# A nanobody on the strands of a bacterial SRPBCC family protein

The surface covered by this nanobody is made mostly of β-strands, on a bacterial SRPBCC family protein. One stretch offers exposed backbone and several nonpolar side chains, while its neighbors carry a mixture of positive and negative charges.

Target sequence: MFAIGFKKKLEASYSIGEKVYKGRVNQHQALIKKEPEEVCRILVDPEQIKRWCPVEQISVEIVTPGEFRVGTRSHFRLNFRIQPEWDSEVIHLERNRQIISEFLNGIFEGGIEIWDLKRVEFGTEVTHTLVYQIKRMIYRIGWFLLGGEKKHNELTELALLRLKSLLEGTSS

Starting nanobody: QVQLVESGGGLVRTGGSLRLSCAASGSSFRIGSMKWYRQAPGLQREWIATIYSSRVKMYASSVEGRFTGSRENEETVYLYLNNLEPEDTAVYYCEVYDASSGRYYWGQGTQVTVSS

Co-folded model of the target and the binder:
């Protein structure tokens, strides 16, 4: 008995403490043959992001100095003609297991991004989840007309593939 | 050597409530996360909730606001079912990720029947 895929068309709510985040769920998974500690170290390292994030299409930068922690902010920019930008802030952190960030502005304002790392027999099951509503009509129209969901899926899949390759391609 | 037991199902009237439990046992067992699914006759199994911790929980929109998960301790999770409707009639299953072994376990299920 396995999880029914709750990606793409699933709507859900996340409760984090007393806060509730509702929206569509977009989810992708990868098995990376490395320990969760190794995966997490790369995910949170400002110097490593450019090695696995598809920077030719989206720039991601951890902008809060110091140790990665609740309150750490990141800046995002699409490398589009217009180059939309937005920010996120870490709202929940269990090291080597779960990182949750809230989008502070932009197309997914008020949504959340979840990295879940589970140690499994042959490595780490990495799950990336986006829970979102596109609240502004102009963004929603653009999202629909420009294939935003398909583009997001492609970027996330590419990022996970590059993360896997970075971690596994470094021979141990 | 994990033993996973769901309980708390039964027959209730429309609008009624039940508390389901999913208890895991084993000398080294430690629940990392727990998911709830249900399967109505003739339908595919449907995910309804994930309990990551006492603070972090996820619900399918079909049950949001009516169902609430809580984590009692490292071995037991509850699912409170409120405002039940006949459409909630199903066998309810829990799936547990055991953080100690890195393995997934399923229970045998508990029947919930909601009458008009």
């Amino acid at each position: 008995m396995f999880a029914i895929g709750f990606k793409k068309k699933l709507e859900a709510s996340y409760s984090i403490g007393e806060k509730v985040y509702k929206g569509r769920v977009n989810q992708h998974q990868a098995l990376i043959k490395k320990e969760p500690e190794e995966v997490c170290r790369i995910l949170v390292d400002p110097e490593q992001i450019k090695r696995w994030c598809p920077v030719e299409q989206i720039s991601v930068e951890i902008v809060t100095p110091g140790e990665f922690r609740v309150g750490t902010r990141s800046h995002f920019r699409l490398n589009f003609r217009i180059q939309p930008e937005w920010d996120s802030e870490v709202i929940h952190l269990e090291r080597n297991r779960q990182i949750i960030s809230e989008f502070l502005n932009g197309i997914f304002e008020g949504g959340i991004e979840i990295w879940d790392l589970k140690r499994v027999e042959f490595g780490t099951e990495v799950t990336h989840t986006l829970v979102y509503q596109i609240k502004r009509m102009i963004y929603r129209i653009g999202w629909f007309l420009l294939g935003g969901e398909k583009k997001h899926n492609e970027l996330t899949e590419l990022a996970l593939l590059r993360l896997k390759s970075l971690l596994e391609g470094t021979s141990s | 050597q994990v033993q996973l037991v769901e309980s708390g199902g039964g027959l209730v009237r429309t609008g009624g409530s039940l508390r389901l439990s999913c208890a895991a046992s084993g000398s080294s067992f430690r629940i990392g996360s727990m998911k709830w699914y249900r399967q109505a006759p003739g339908l595919q199994r449907e995910w309804i909730a994930t309990i990551y911790s006492s603070r972090v929980k996820m619900y399918a929109s079909s049950v949001e606001g009516r169902f609430t998960g809580s984590r009692e301790n490292e071995e037991t999770v509850y699912l409170y079912l409120n405002n039940l409707e006949p459409e909630d009639t199903a066998v309810y299953y829990c799936e547990v990720y055991d953080a100690s072994s890195g393995r997934y376990y399923w229970g045998q299920g508990t029947q919930v029947t909601v009458s008009s």

Nothing here was measured: both the structures and the changes in binding come from computation. Residues are numbered sequentially along each chain, not by an antibody scheme.

In the starting model, R55, K57 and Y59 of the nanobody's CDR2 paired backbone to backbone with target G17, S15 and S13. CDR1 lay by target R97 and K118, and CDR3 by K118 and R119. Every edit was made in the nanobody, and each mutant was compared with the reference, the best design up to that point.

## 1. G32Y

G32Y, in CDR1, left computed binding about the same. The glycine had offered only a backbone hydrogen bond to target R97. Tyrosine kept it, rested against R97 and K118, and hydrogen-bonded to D116. However, the pose shifted and other contacts went, including the bond from binder S33 to target K118. Gains and losses may have canceled, and the edit was not kept.

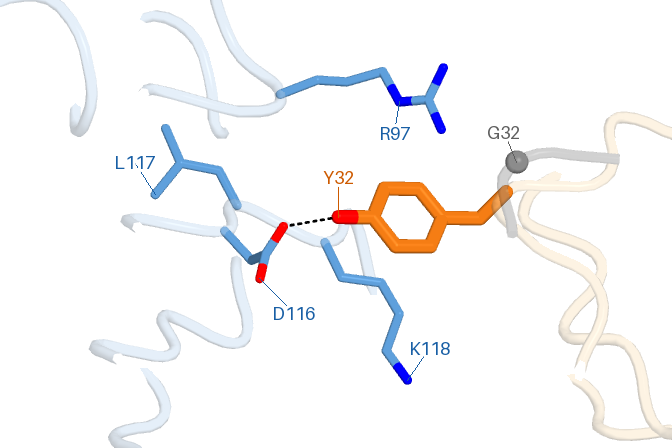
G32Y beside target R97, D116, L117 and K118, with the old side chain gray, the new one orange and target residues blue. In every panel, a dashed line is a polar contact in that particular model; some don't hold up in repeat predictions, and the text doesn't count them.

## 2. K57L

With K57L in CDR2, computed binding went down sharply, and the complex could not be modelled reliably. The lysine's contact had been a backbone bond to target S15, which leucine could also make in principle, so the contacts do not explain the loss.

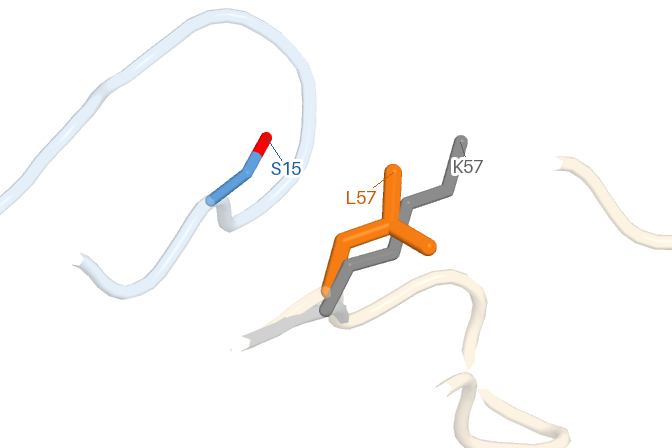
K57L overlaid on the earlier pose, near target S15.

## 3. S54K

S54K made no appreciable difference to computed binding. Neither side chain at this CDR2 position held a steady contact. Binder R55 gained contacts with target I16 and H92, while binder S33 lost its bond to K118 and Y52 its packing on Y14. The reference stayed.

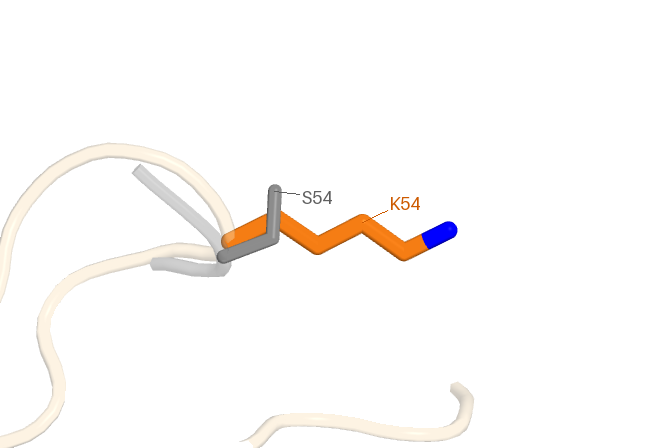
S54K, with no target residue near enough to draw.

## 4. S33N

S33N, in CDR1, was predicted to destabilize the complex severely. Serine had hydrogen-bonded to target K118, and the mutant found no dependable placement. The larger, neutral amide may have fitted poorly among the charged side chains there.

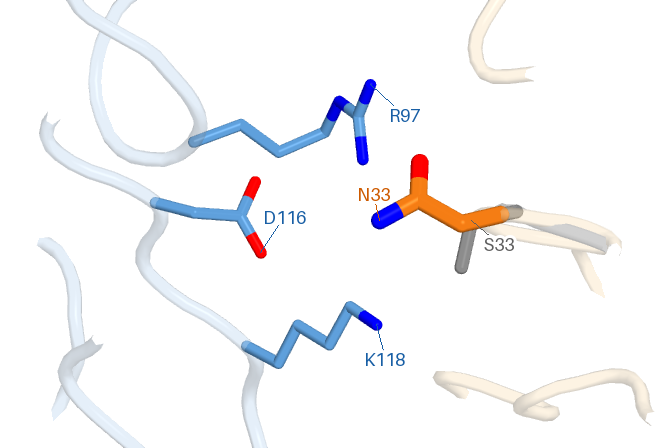
S33N overlaid on the earlier pose, near target R97, D116 and K118.

## 5. M58Q

Computed binding fell steeply with M58Q, leaving the binding mode uncertain. This CDR2 methionine had lain against target A12, Y14 and V25. Glutamine is of similar length, but burying its polar amide on that largely nonpolar patch was probably costly.

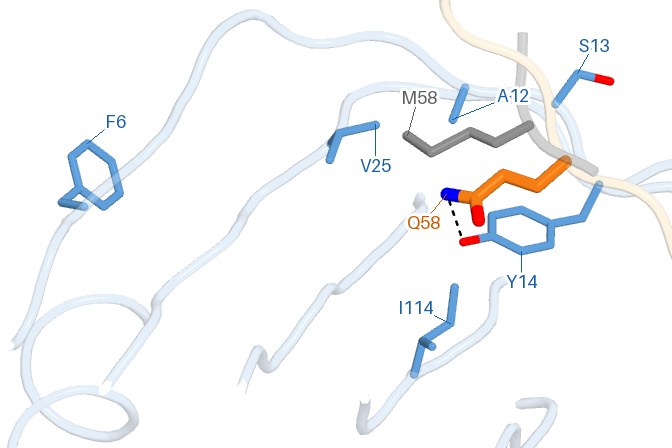
M58Q among target F6, A12, S13, Y14, V25 and I114.

## 6. R103N

R103N in CDR3 also sent computed binding far down, with no trustworthy pose. The arginine had only grazed target E121. A lost electrostatic attraction is possible, but so slight a contact hardly accounts for the result.

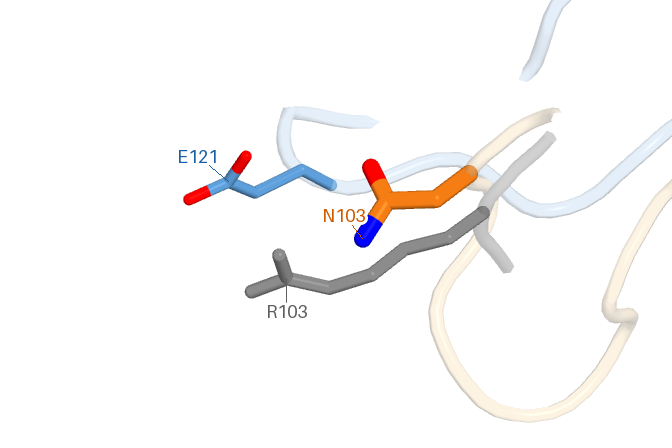
R103N overlaid on the earlier pose, near target E121.

## 7. R55E

The charge reversal R55E was predicted to be strongly destabilizing, and no clear arrangement emerged. In CDR2, the arginine had both paired with the backbone of target G17 and leaned on it. Glutamate has the same backbone, which suggests that the side chain's reach or charge mattered.

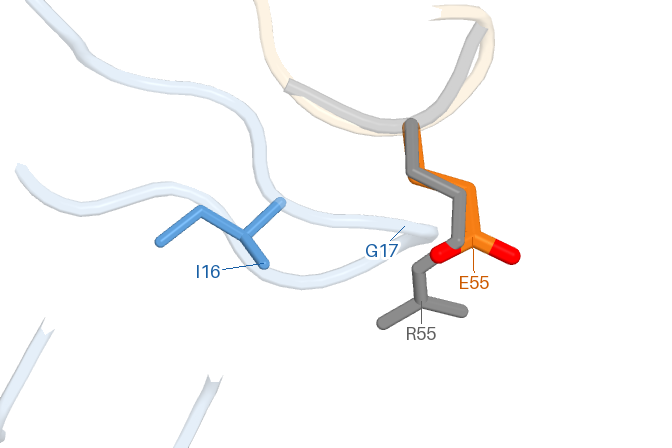
R55E overlaid on the earlier pose, near target I16 and G17.

## 8. E95V

E95V, at the base of CDR3, brought computed binding down heavily and left the pose unresolved. The glutamate had no steady target contact, so the interface offers no explanation. It may have supported the nanobody's own structure.

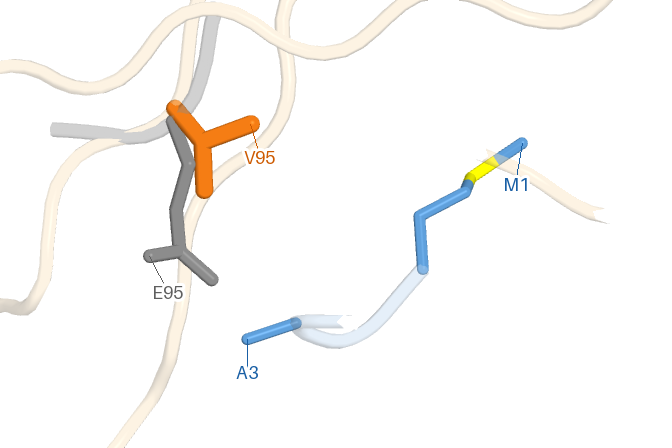
E95V overlaid on the earlier pose, near target M1 and A3.

## 9. Y52L+V56R+E95R

Together, Y52L+V56R+E95R were predicted to destabilize the complex greatly, and no reliable model resulted. In CDR2, Y52 had packed and hydrogen-bonded against target Y14, and V56 had nestled against Y14, I16 and H92. Arginine may have been too long and polar for the valine's place, but the loss cannot be assigned to a single edit.

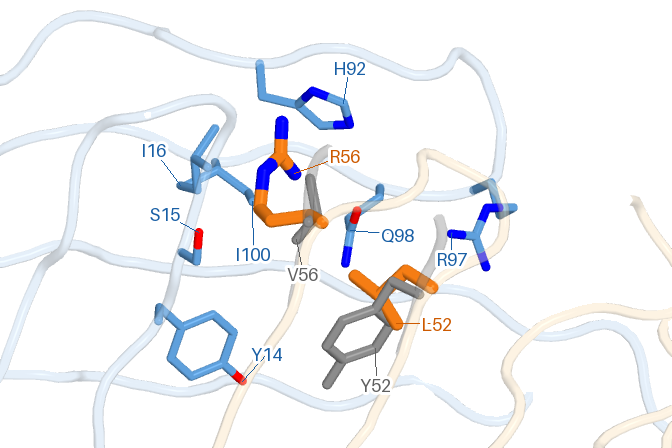
Y52L and V56R overlaid on the earlier pose, near target Y14, I16, H92, R97, Q98 and I100.

## 10. S33D

With S33D, computed binding went up by a large margin. In place of serine's bond to target K118, aspartate formed a salt bridge with R97 and a hydrogen bond with Q98, despite the nearby negative charge of D116. The pose shifted: binder Y52 moved from target Y14 onto I100 and I114, and binder S53 bonded to H92.

Asparagine, almost identical in shape, had fared badly here, so the negative charge probably made the difference. This mutant became the reference.

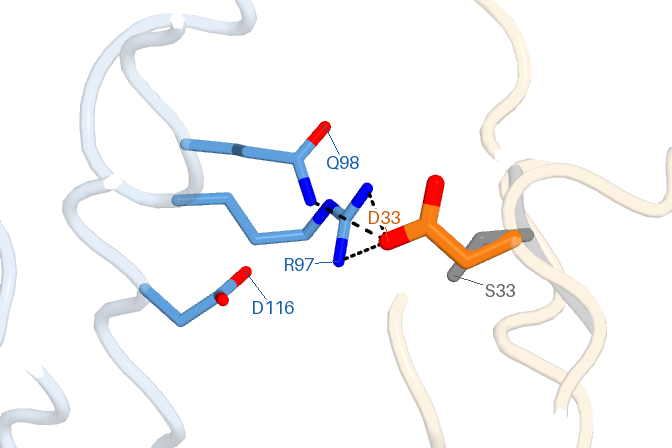
S33D with target R97, Q98 and D116, the two binders superimposed.

## 11. G32Y+S54K+Y104S

G32Y+S54K+Y104S was predicted to stabilize the complex, and all three edits were carried forward. Where glycine now had no steady contact, Y32 spread across target R97, D116, L117 and K118, hydrogen-bonding to D116 and the R97 backbone. S54K gave up contact with target H92, and Y104S in CDR3 gave up contacts with R97 and K118. The pose moved again, and binder D33 lost its salt bridge and its bond to Q98.

The tyrosine's broad footprint is a plausible source of the gain. Yet G32Y and S54K had each been neutral in the starting design, and no edit was isolated in this background.

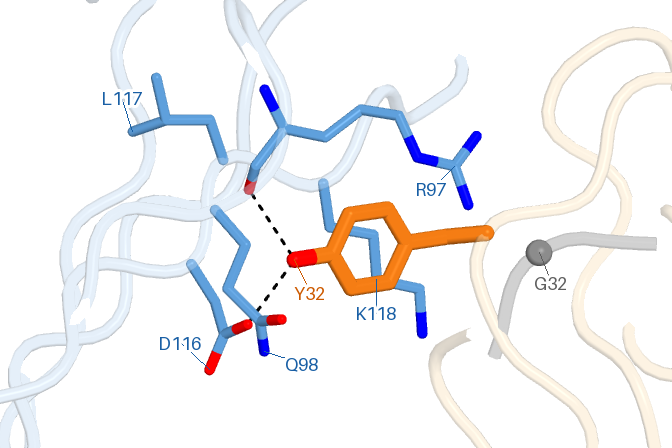
G32Y with target R97, Q98, D116, L117 and K118, the two binders superimposed.

## 12. F29L

Computed binding went up with F29L, which became the new reference. Neither residue at this CDR1 position engaged the target steadily. Elsewhere, binder Y52 returned to target Y14, and framework E64 stopped packing against target K22. The effect was presumably indirect, perhaps through the shape of CDR1.

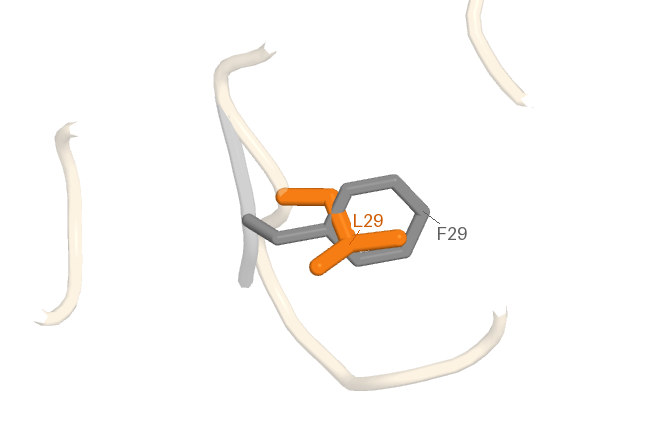
F29L, with no target residue within drawing range.

## 13. A99W

A99W in CDR3 was predicted to destabilize the complex markedly. Alanine had fitted against target R119 and V120, whereas tryptophan reached only R119. Binder Y32 also lost its hydrogen bonds to D116 and the R97 backbone. The bulky ring may have pushed this side of the interface out of position.

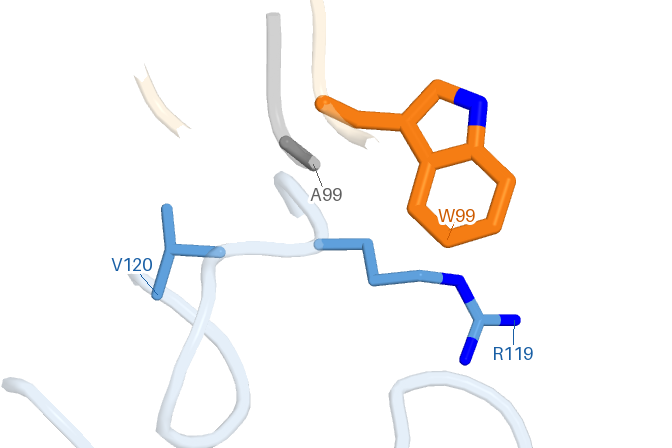
A99W beside target R119 and V120.

## 14. D33P+Y52W+Y59A

For D33P+Y52W+Y59A, computed binding dropped a long way and the placement became unreliable. D33 had been only marginally in contact with target K118, Y52 had rested on Y14, and Y59 had paired with the S13 backbone. Proline could have distorted CDR1, tryptophan crowded Y14, or alanine left the CDR2 strand less well supported. These possibilities were not separated.

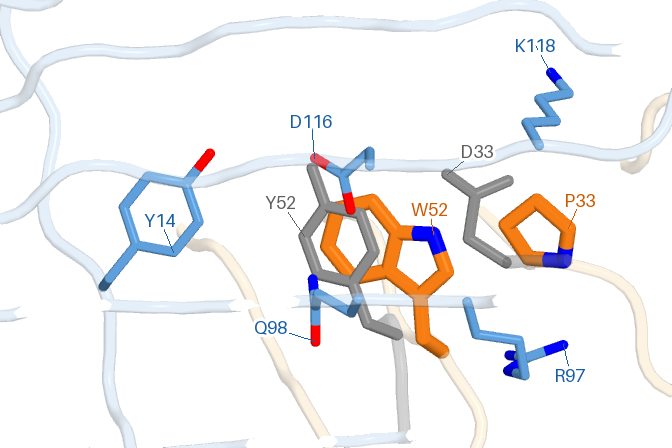
D33P and Y52W overlaid on the earlier pose, near target Y14, R97, Q98, D116 and K118.

## 15. R55L+K57N+G102R

R55L+K57N+G102R lowered computed binding substantially. L55 and N57 preserved the backbone pairing with target G17 and S15. However, leucine lost the arginine's packing on I16 and H92 and its hydrogen bonds to H92 and the I91 backbone. In CDR3, R102 lay against target E121, which glycine had only brushed. Binder D33 gained a salt bridge to K118, but Y32 came away from D116. Backbone pairing alone was evidently not enough, though the blame cannot be divided among the edits.

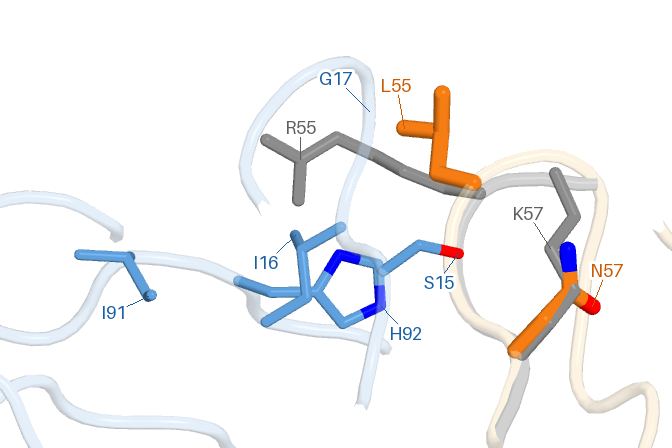
R55L and K57N with target S15, I16, G17, I91 and H92.

## 16. Y52S

On its own, Y52S was predicted to cause a large destabilization. Serine lost the ring's contact with target Y14 and only skimmed R97 and Q98. Binder Y32 again lost its bonds to D116 and the R97 backbone, and small gains at binder K57 and Y97 did not compensate. The ring probably both filled space and steadied the neighboring contacts.

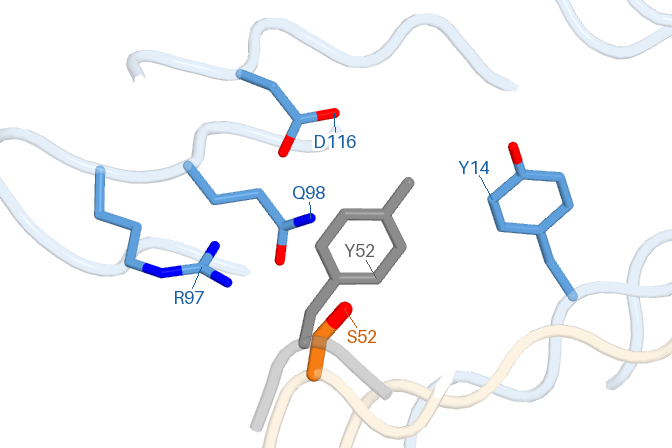
Y52S near target Y14, R97, Q98 and D116.

## 17. Y52E+K57Q+Y97E

Computed binding went down with Y52E+K57Q+Y97E. E52 traded packing on target Y14 for a hydrogen bond to Q98, close to the like charge of D116. Q57 kept the backbone bond to S15. In CDR3, E97 lost the tyrosine's contacts with target K118, V120 and the E121 backbone. Binder D33 formed salt bridges with R97 and K118, while Y32 lost its bonds to R97 and D116. The added charge pairs apparently did not repay the lost aromatic contacts.

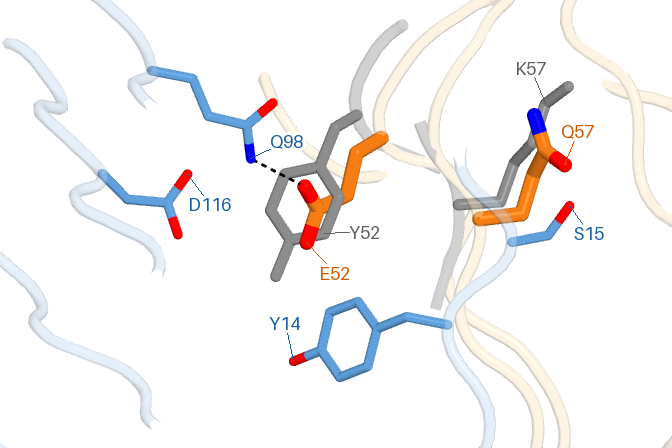
Y52E and K57Q with target Y14, S15, Q98 and D116.

## What this target wants from a binder

The best design was mutant 12, carrying F29L+G32Y+S33D+S54K+Y104S. Its computed binding was far above that of the start, and its interface was modelled with confidence.

Final nanobody: QVQLVESGGGLVRTGGSLRLSCAASGSSLRIYDMKWYRQAPGLQREWIATIYSKRVKMYASSVEGRFTGSRENEETVYLYLNNLEPEDTAVYYCEVYDASSGRSYWGQGTQVTVSS

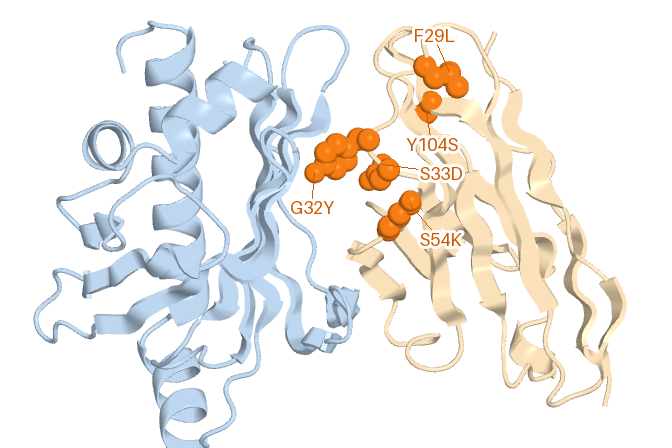
The final complex, with the target pale blue, the nanobody pale orange and the side chains that differ from the start as orange spheres.

The predictions favor a CDR2 that pairs with the backbone of target S13, S15 and G17, supported by well-fitted side chains. Binder position 58 suits a nonpolar methionine against Y14 and V25, and position 52 a tyrosine on Y14. Arginine at 55 reaches I91 and H92, while valine at 56 sits against I16, H92 and I100, although it was never changed alone.

On the charged side, the predictions favor aspartate at binder 33, the largest single gain even though its salt bridge did not persist. Alongside it, tyrosine at 32 covers target R97 and D116 to K118, tyrosine at 97 lies on K118 and V120, and a small residue at 99 fits by R119. Leucine at 29 appears to help indirectly.

They disfavor glutamine at binder 58, serine at 52, glutamate at 55, asparagine at 33 and tryptophan at 99. K57, E95 and R103 are also best left alone, since single edits there were predicted to be very costly despite few or no side-chain contacts.